# Mutating a minibinder against an Aspergillus DUF7587 protein

The target was a DUF7587 domain-containing protein from Aspergillus, possibly a single domain of it.

Target sequence: MPSWESGRFVYRVESDHSRAQMIEDLGILSEGNQWVPFRPQDWRQRSDLQVELWVHLNWGNRRPTAFISTSSDREWAFHEAKRRRRAGETNVRVHMIDASRLGAYRSREGHKVTVMKLDTWLNVAKTYLPEYADFPCSENEYLFLHCIPEDLIVKTWWW

Starting binder sequence: KKSITEKEYLKMLQEIKDNPEEEDEAFAKLILGDMKGYFKENAKDGKLSREKMEGMMEVLKRNVLRDGFDDLWKVIKESHDKYMN

Computed backbone of the complex, before any changes:
């Protein structure tokens, strides 16, 4: 039962240079396609979740993950869009995502879709990630697992 | 060896902690945390059975090697074999 008590909207900055792209009729798909549990039932599933989180949050790691980063900070998203445009990226846009509309969605592979604040993901994984505490926007970061369904994208600004 | 005590297990973890290459230290901390949690969840009467150890090692091997931490896996495997043989 997903419930958003605050921070109902989250934002994602994309361009033609982004690794994950909006796909018509599907939404935004995670780059990695492996199943990752959001309600781990045993130690193995918790370890799989912890490793996926660590890989996603380590900017130097190259393996695709099942997570898609978003931010609740709208001003940051608009500032980042301007930065990418000035850096020469094309078709820069900001998607406004209404997380309250997330229902019982499944990815194309049948994987349950969910979104949680980064701190909540860490609590579910029950792990310590020292590099994690060093990420500047972690308090505003929300991670979708597997995809951001198209129905949740309620507005797009172009830059 | 049929099982490992908590004292032996913690010594094994300390040896793994003390031996990884510098570049592996952050990931090693994650894996050591997983191993410590595994003992807490699966030990009975202060001991972790050989069967449970082998199950853990299968998961760790997949996760560690998949992300290219071959040297860390060697450290983990060597320490495990030292304590379980």
């Amino acid at each position: 039962m997903p419930s958003w008590e605050s921070g109902r909207f989250v934002y994602r900055v994309e361009s033609d240079h982004s690794r994950a792209q909006m796909i018509e009729d599907l939404g935004i798909l995670s780059e990695g396609n492996q199943w990752v549990p959001f309600r781990p039932q045993d130690w193995r599933q918790r370890s799989d979740l912890q490793v996926e989180l660590w890989v996603h949050l380590n900017w130097g790691n190259r393996r695709p993950t099942a997570f898609i980063s978003t931010s609740s900070d709208r001003e940051w998203a608009f500032h980042e869009a301007k930065r990418r445009r000035r850096a020469g990226e094309t078709n820069v846009r900001v998607h406004m995502i209404d997380a309250s509309r997330l229902g019982a969605y499944r990815s194309r592979e049948g994987h349950k879709v969910t979104v949680m604040k980064l701190d909540t993901w860490l609590n579910v994984a029950k792990t310590y990630l020292p590099e994690y505490a060093d990420f500047p926007c972690s308090e505003n970061e929300y991670l979708f697992l597997h995809c951001i369904p198209e129905d949740l994208i309620v507005k797009t600004w172009w830059w | 060896k049929k099982s490992i005590t908590e004292k032996e297990y913690l010594k094994m973890l300390q040896e793994i902690k003390d031996n990884p290459e510098e570049e592996d230290e952050a990931f090693a901390k994650l894996i050591l945390g997983d191993m410590k949690g595994y003992f807490k969840e699966n030990a009975k009467d202060g001991k972790l059975s050989r069967e449970k150890m082998e199950g853990m090692m299968e998961v760790l091997k997949r996760n560690v090697l998949r992300d290219g931490f071959d040297d860390l896996w060697k450290v983990i495997k060597e320490s495990h074999d030292k304590y379980m043989n």

All structures and outcomes here were predicted, not measured, and real binding may differ.

## F27→V/D34→N/N63→Y

The first mutant changed three residues of the starting binder, the initial baseline. In helix 2, F27 lay against target V51 and W54, while D34 hydrogen-bonded to target W43, S47 and Q50. In helix 3, N63 hydrogen-bonded to target S47 and D48 and touched V51.

The mutant ranked far lower and was dropped. It had no reliable placement on the target, and the loss could not be divided among the mutations.

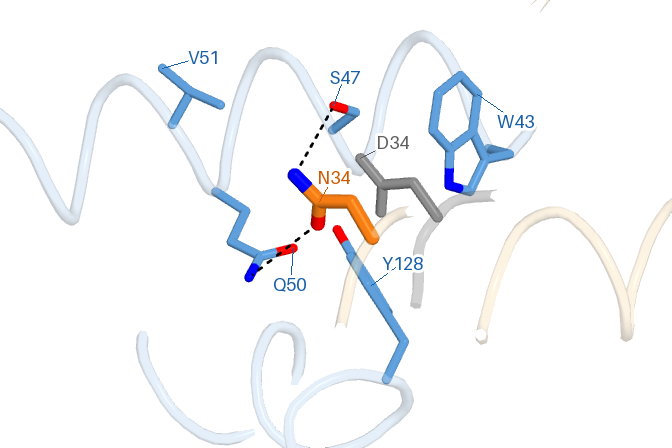
D34→N near target W43, S47 and Q50, with the old side chain gray, the new one orange and target residues blue. In every panel, a dashed line is a polar contact in that particular model; the text goes by what most predictions agree on, which may be fewer bonds.

## N63→Y

Binder N63, the hydrogen-bonding partner of target S47 and D48, was next changed alone.

This mutant also came out far behind in the prediction, leaving the baseline unchanged. No dependable binding mode emerged. Tyrosine was probably too long to bond where asparagine had, and it could by itself account for the previous result.

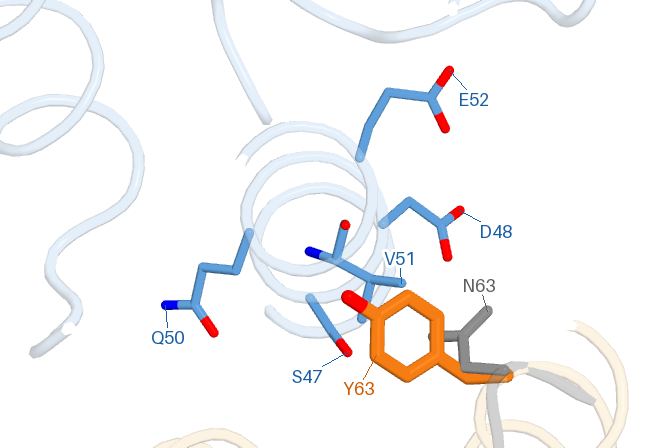
N63→Y overlaid on the earlier design's pose, near target S47, D48 and V51.

## N63→H

Histidine, a smaller ring with two nitrogens, took the same place beside target S47, D48 and V51.

The mutant ranked higher and became the baseline. H63 preserved the hydrogen bonds to S47 and D48 and the contact with V51, and also pressed against D48. Its compact ring apparently filled more space without sacrificing polar bonding.

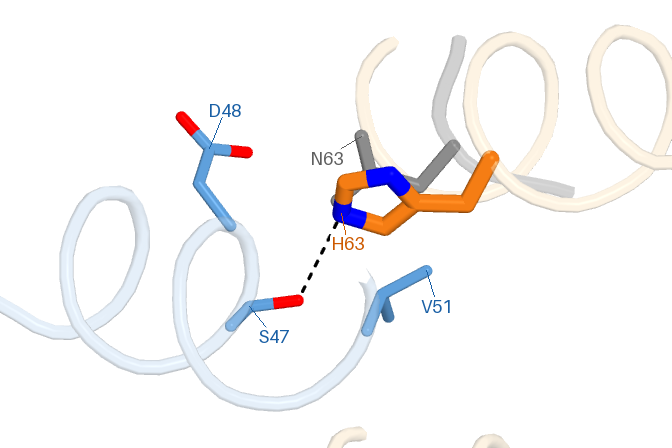
N63→H with target S47, D48 and V51.

## K36→R/E41→L/H63→M

Binder K36 only grazed target E131, E41 formed a salt bridge with target R46, and H63 bonded to target S47 and D48.

The mutant scored far below the baseline and was discarded. Its position on the target was uncertain. Leucine cannot form a salt bridge and methionine hydrogen-bonds poorly, so lost polar pairing was a plausible cause, though no mutation was isolated.

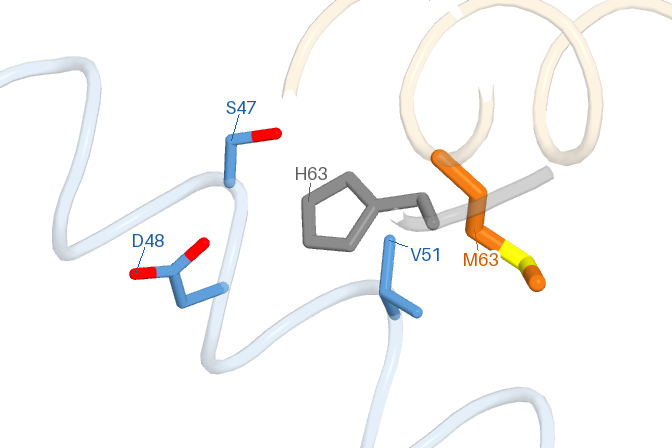
H63→M with target S47, D48 and V51.

## R66→H

Binder R66, in helix 3, rested against target R63, bringing positive charges close together.

The mutation was expected to reduce affinity, so arginine stayed. H66 still touched target R63 and removed the like-charge pairing, which should have helped. The contacts did not explain this result.

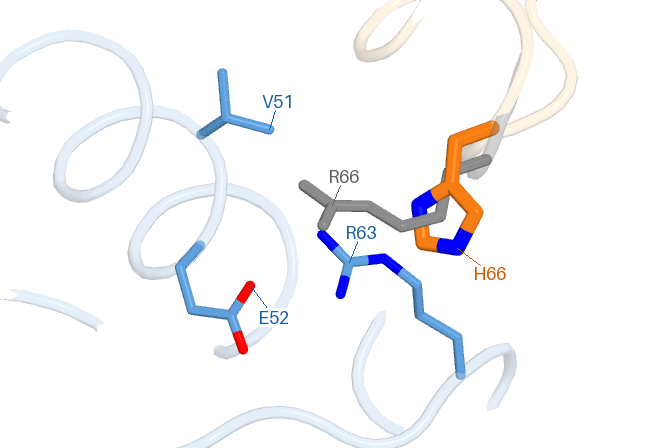
R66→H near target V51, E52 and R63.

## I31→G/G37→P/E41→L

All three sites lay in binder helix 2. I31 had no lasting target contact, G37 brushed target W43 and Y128, and E41 paired with target R46.

The mutant ranked far lower and was not kept. No convincing complex was predicted. Introducing glycine and proline may have destabilized the helix, and the salt bridge was removed too, so the cause remained unresolved.

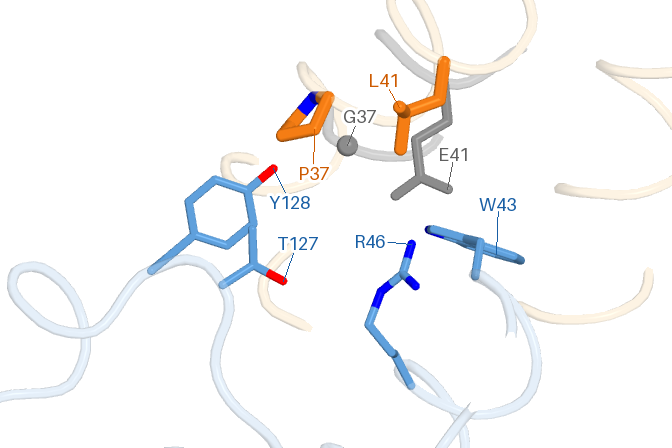
E41→L and G37→P overlaid on the earlier design's pose, near target W43, R46 and Y128.

## V59→S

Binder V59, in helix 3, nestled against target W43 and R44.

Serine was expected to reduce affinity sharply, and valine was retained. The mutant found no well-defined position on the target. A small polar side chain probably could not replace valine's hydrophobic cover over the W43 ring.

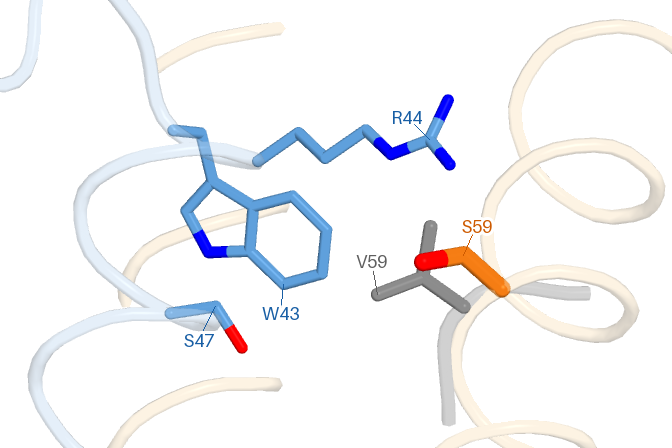
V59→S overlaid on the earlier design's pose, near target W43, R44 and S47.

## A26→P/R62→Y/D67→N

Binder A26 made glancing contact with target W54. Binder R62 formed a salt bridge with target D48 but sat near the like-charged R44, and binder D67 formed a salt bridge with target R63.

The mutant came out ahead in the prediction, and all three mutations entered the baseline. P26 still only skimmed W54, Y62 had no persistent target contact in this model, and N67 touched and hydrogen-bonded to target R63. Relief of repulsion near R44 may have outweighed the lost salt bridges, but the gain could be credited only to the combination.

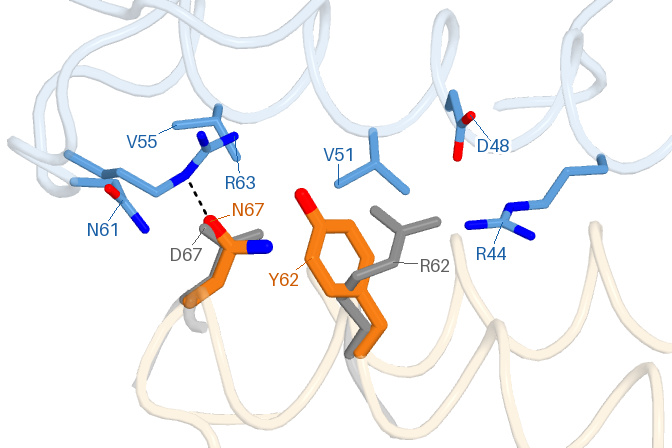
D67→N and R62→Y near target R44, D48 and R63.

## D34→Q

Binder D34 lay against target W43 and S47, with a backbone hydrogen bond to W43 and a further bond to S47.

Glutamine was expected to enhance affinity and was carried forward. Binder Q34 kept those contacts and added hydrogen bonds to the S47 backbone and to Q50, while binder R66 stopped resting on target R63. The longer amide, able to both donate and accept hydrogen bonds, probably suited this polar patch better.

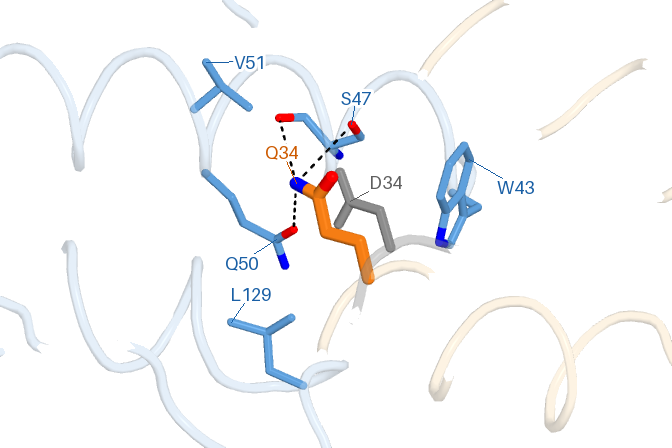
D34→Q with target W43, S47 and Q50.

## G33→L/Y38→L/R66→P

Binder G33 lightly touched target Y128, L129 and E131, and Y38 leaned on target W43. Binder R66 hydrogen-bonded to the target's own Q34 and remained near target R63.

The mutant fell far behind in the prediction and was set aside. It could not be placed with confidence. Crowding at position 33, loss of the ring at 38 and a proline in helix 3 were all possible causes.

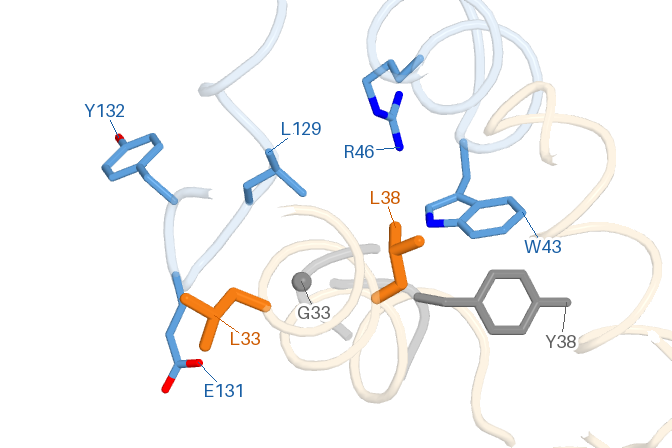
G33→L and Y38→L overlaid on the earlier design's pose, near target W43, L129 and E131.

## S79→A

Binder S79, in helix 4, had no regular contact with the target.

The mutant ranked about level with the baseline, which stayed. A79 made no steady contact either, as expected for a conservative change away from the interface.

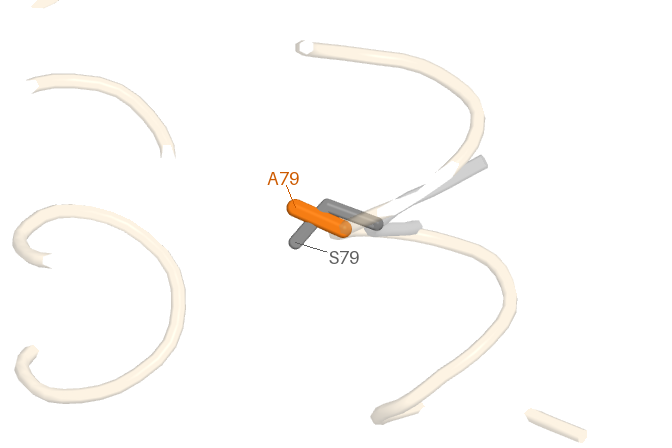
S79→A, with no target residue close enough to be drawn.

## F69→Y

Binder F69 sat in a loop, against target W54 and W59.

Predicted affinity was essentially unchanged, and the mutation was not adopted. Y69 kept W54 but lost W59, while binder R66 regained contact with target R63. The added hydroxyl seemed to bring no net benefit.

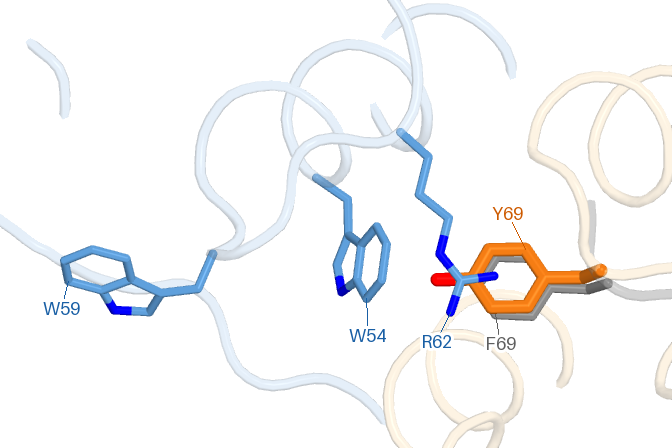
F69→Y near target W54 and W59.

## K29→M

Binder K29, in helix 2, formed a salt bridge with target D134 in the baseline.

The mutant scored about the same, so lysine remained. M29 and binder L32 now touched target Y132, and binder R66 paired with target E52. These gains may have offset the lost salt bridge.

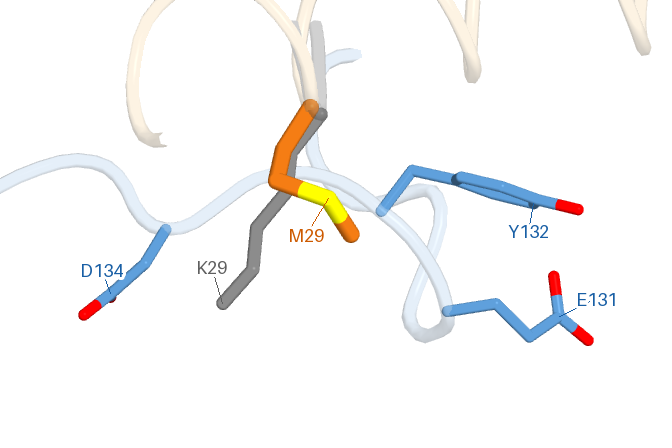
K29→M near target E131, Y132 and D134.

## Q34→Y

Binder Q34 lay against target W43 and S47 and hydrogen-bonded to both, as well as to Q50.

The mutant ranked lower, and glutamine was kept. Y34 still touched W43 and S47 and bonded to the W43 backbone, but the bonds to S47 and Q50 disappeared. Binder M56 and V59 lost contact with W43, and L30 with Q50. The bulky ring probably disturbed the surrounding fit more than new contacts could repay, although binder E41 reached W43 and R66 paired with target E52.

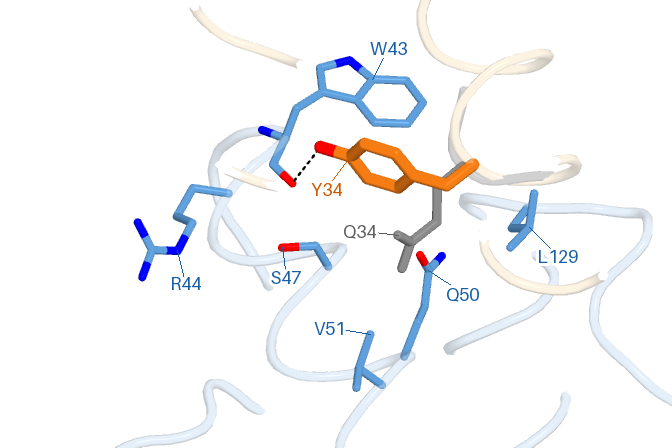
Q34→Y with target W43, S47 and Q50.

## Y38→F

Binder Y38, in helix 2, rested against target W43.

The prediction showed little difference, and the baseline stood. F38 held the same contact, suggesting that the hydroxyl was dispensable. Elsewhere, binder R66 touched target R63 and F69 lost target W59.

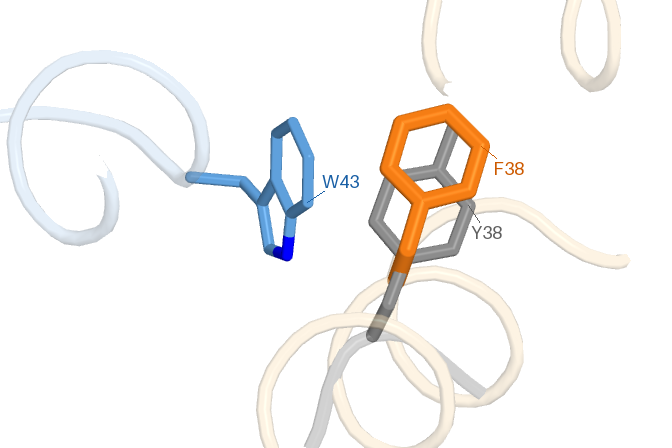
Y38→F beside target W43.

## P26→A

Binder P26, in marginal contact with target W54, was returned to the original alanine.

The two designs ranked alike, and proline stayed. A26 skimmed W54 just as lightly. The earlier gain from A26→P/R62→Y/D67→N therefore probably came from position 62, position 67 or both.

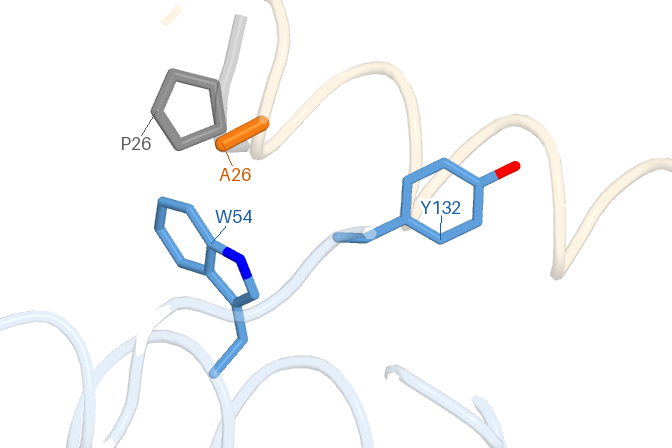
P26→A near target W54 and Y132.

## F69→I

Binder F69, the loop residue touching target W54 and W59, was replaced with a branched aliphatic side chain.

The mutant came out roughly even in the prediction and was not carried forward. I69 touched only W59, which binder F27 now also reached, and binder R66 paired with target E52. An aromatic ring did not appear necessary here.

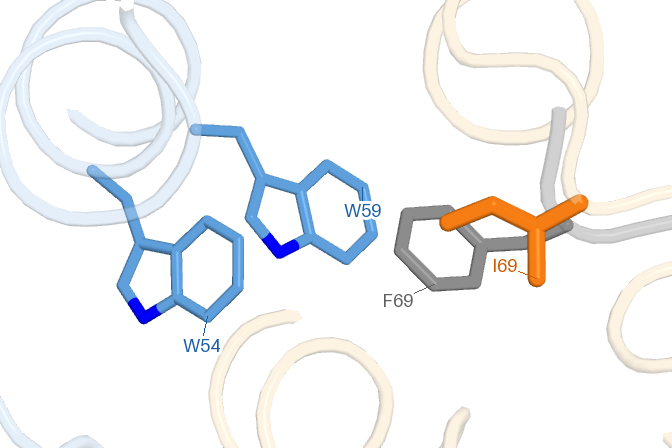
F69→I with target W54 and W59.

## K36→Y

Binder K36, in helix 2, formed a salt bridge with target E131 in the baseline.

No clear change in affinity was predicted, and lysine was retained. Y36 lay against target Y128 instead, apparently exchanging a charge pair for an aromatic contact of similar value.

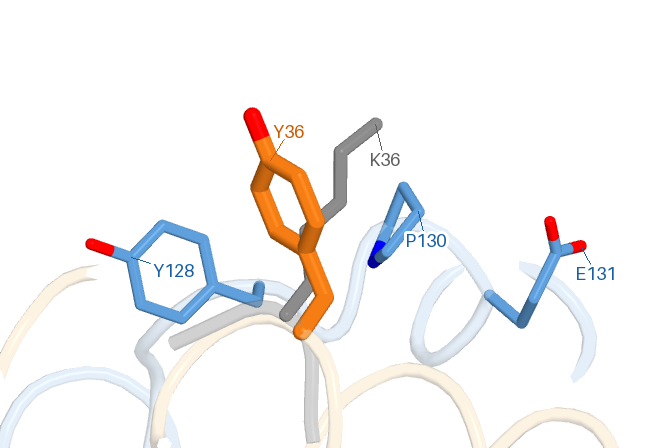
K36→Y near target Y128, P130 and E131.

## The final design

The best design was the baseline established by D34→Q, carrying A26→P/D34→Q/R62→Y/N63→H/D67→N. It ranked far higher than the starting binder, and its interface was confidently predicted. In this model, binder Y62 also hydrogen-bonded to target Q34.

Final binder sequence: KKSITEKEYLKMLQEIKDNPEEEDEPFAKLILGQMKGYFKENAKDGKLSREKMEGMMEVLKYHVLRNGFDDLWKVIKESHDKYMN

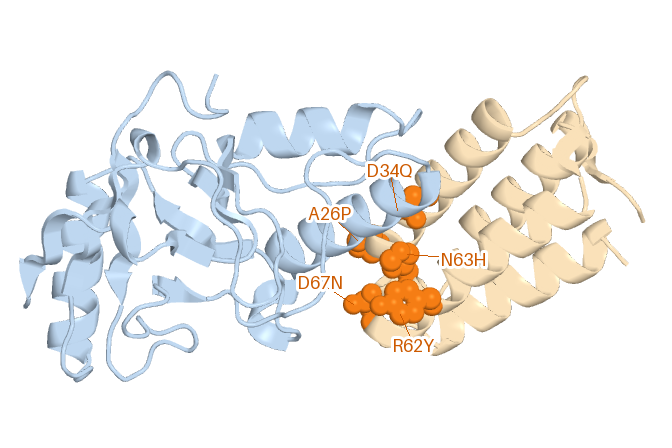
The final complex, with the target pale blue, the binder pale orange and side chains that differ from the start as orange spheres.

## What the target wants from a binder

The predictions favored hydrophobic cover for target W43, supplied by binder Y38, M56, V59 and L60. Serine at 59 was very costly, whereas phenylalanine served as well as tyrosine at 38. Binder F27 and L30 covered target V51 and W54, though neither was tested alone, and nearby position 69 accepted phenylalanine, tyrosine or isoleucine.

Around target S47, D48 and Q50, the predictions favored medium-sized hydrogen-bonding side chains: glutamine at binder position 34 and histidine at 63. Tyrosine was disfavored at both, especially at 63.

Near the target's arginines, binder Y62 and N67 were favored as a pair, and arginine was preferred to histidine at 66. The salt bridges from binder K29 and K36 could each be traded for a nonpolar contact. The one from E41 to target R46 was removed only in multiple mutants, so its importance remained uncertain. Mutants placing proline at 37 or 66, within the binding helices, fared very poorly, which argues for caution although other mutations accompanied them.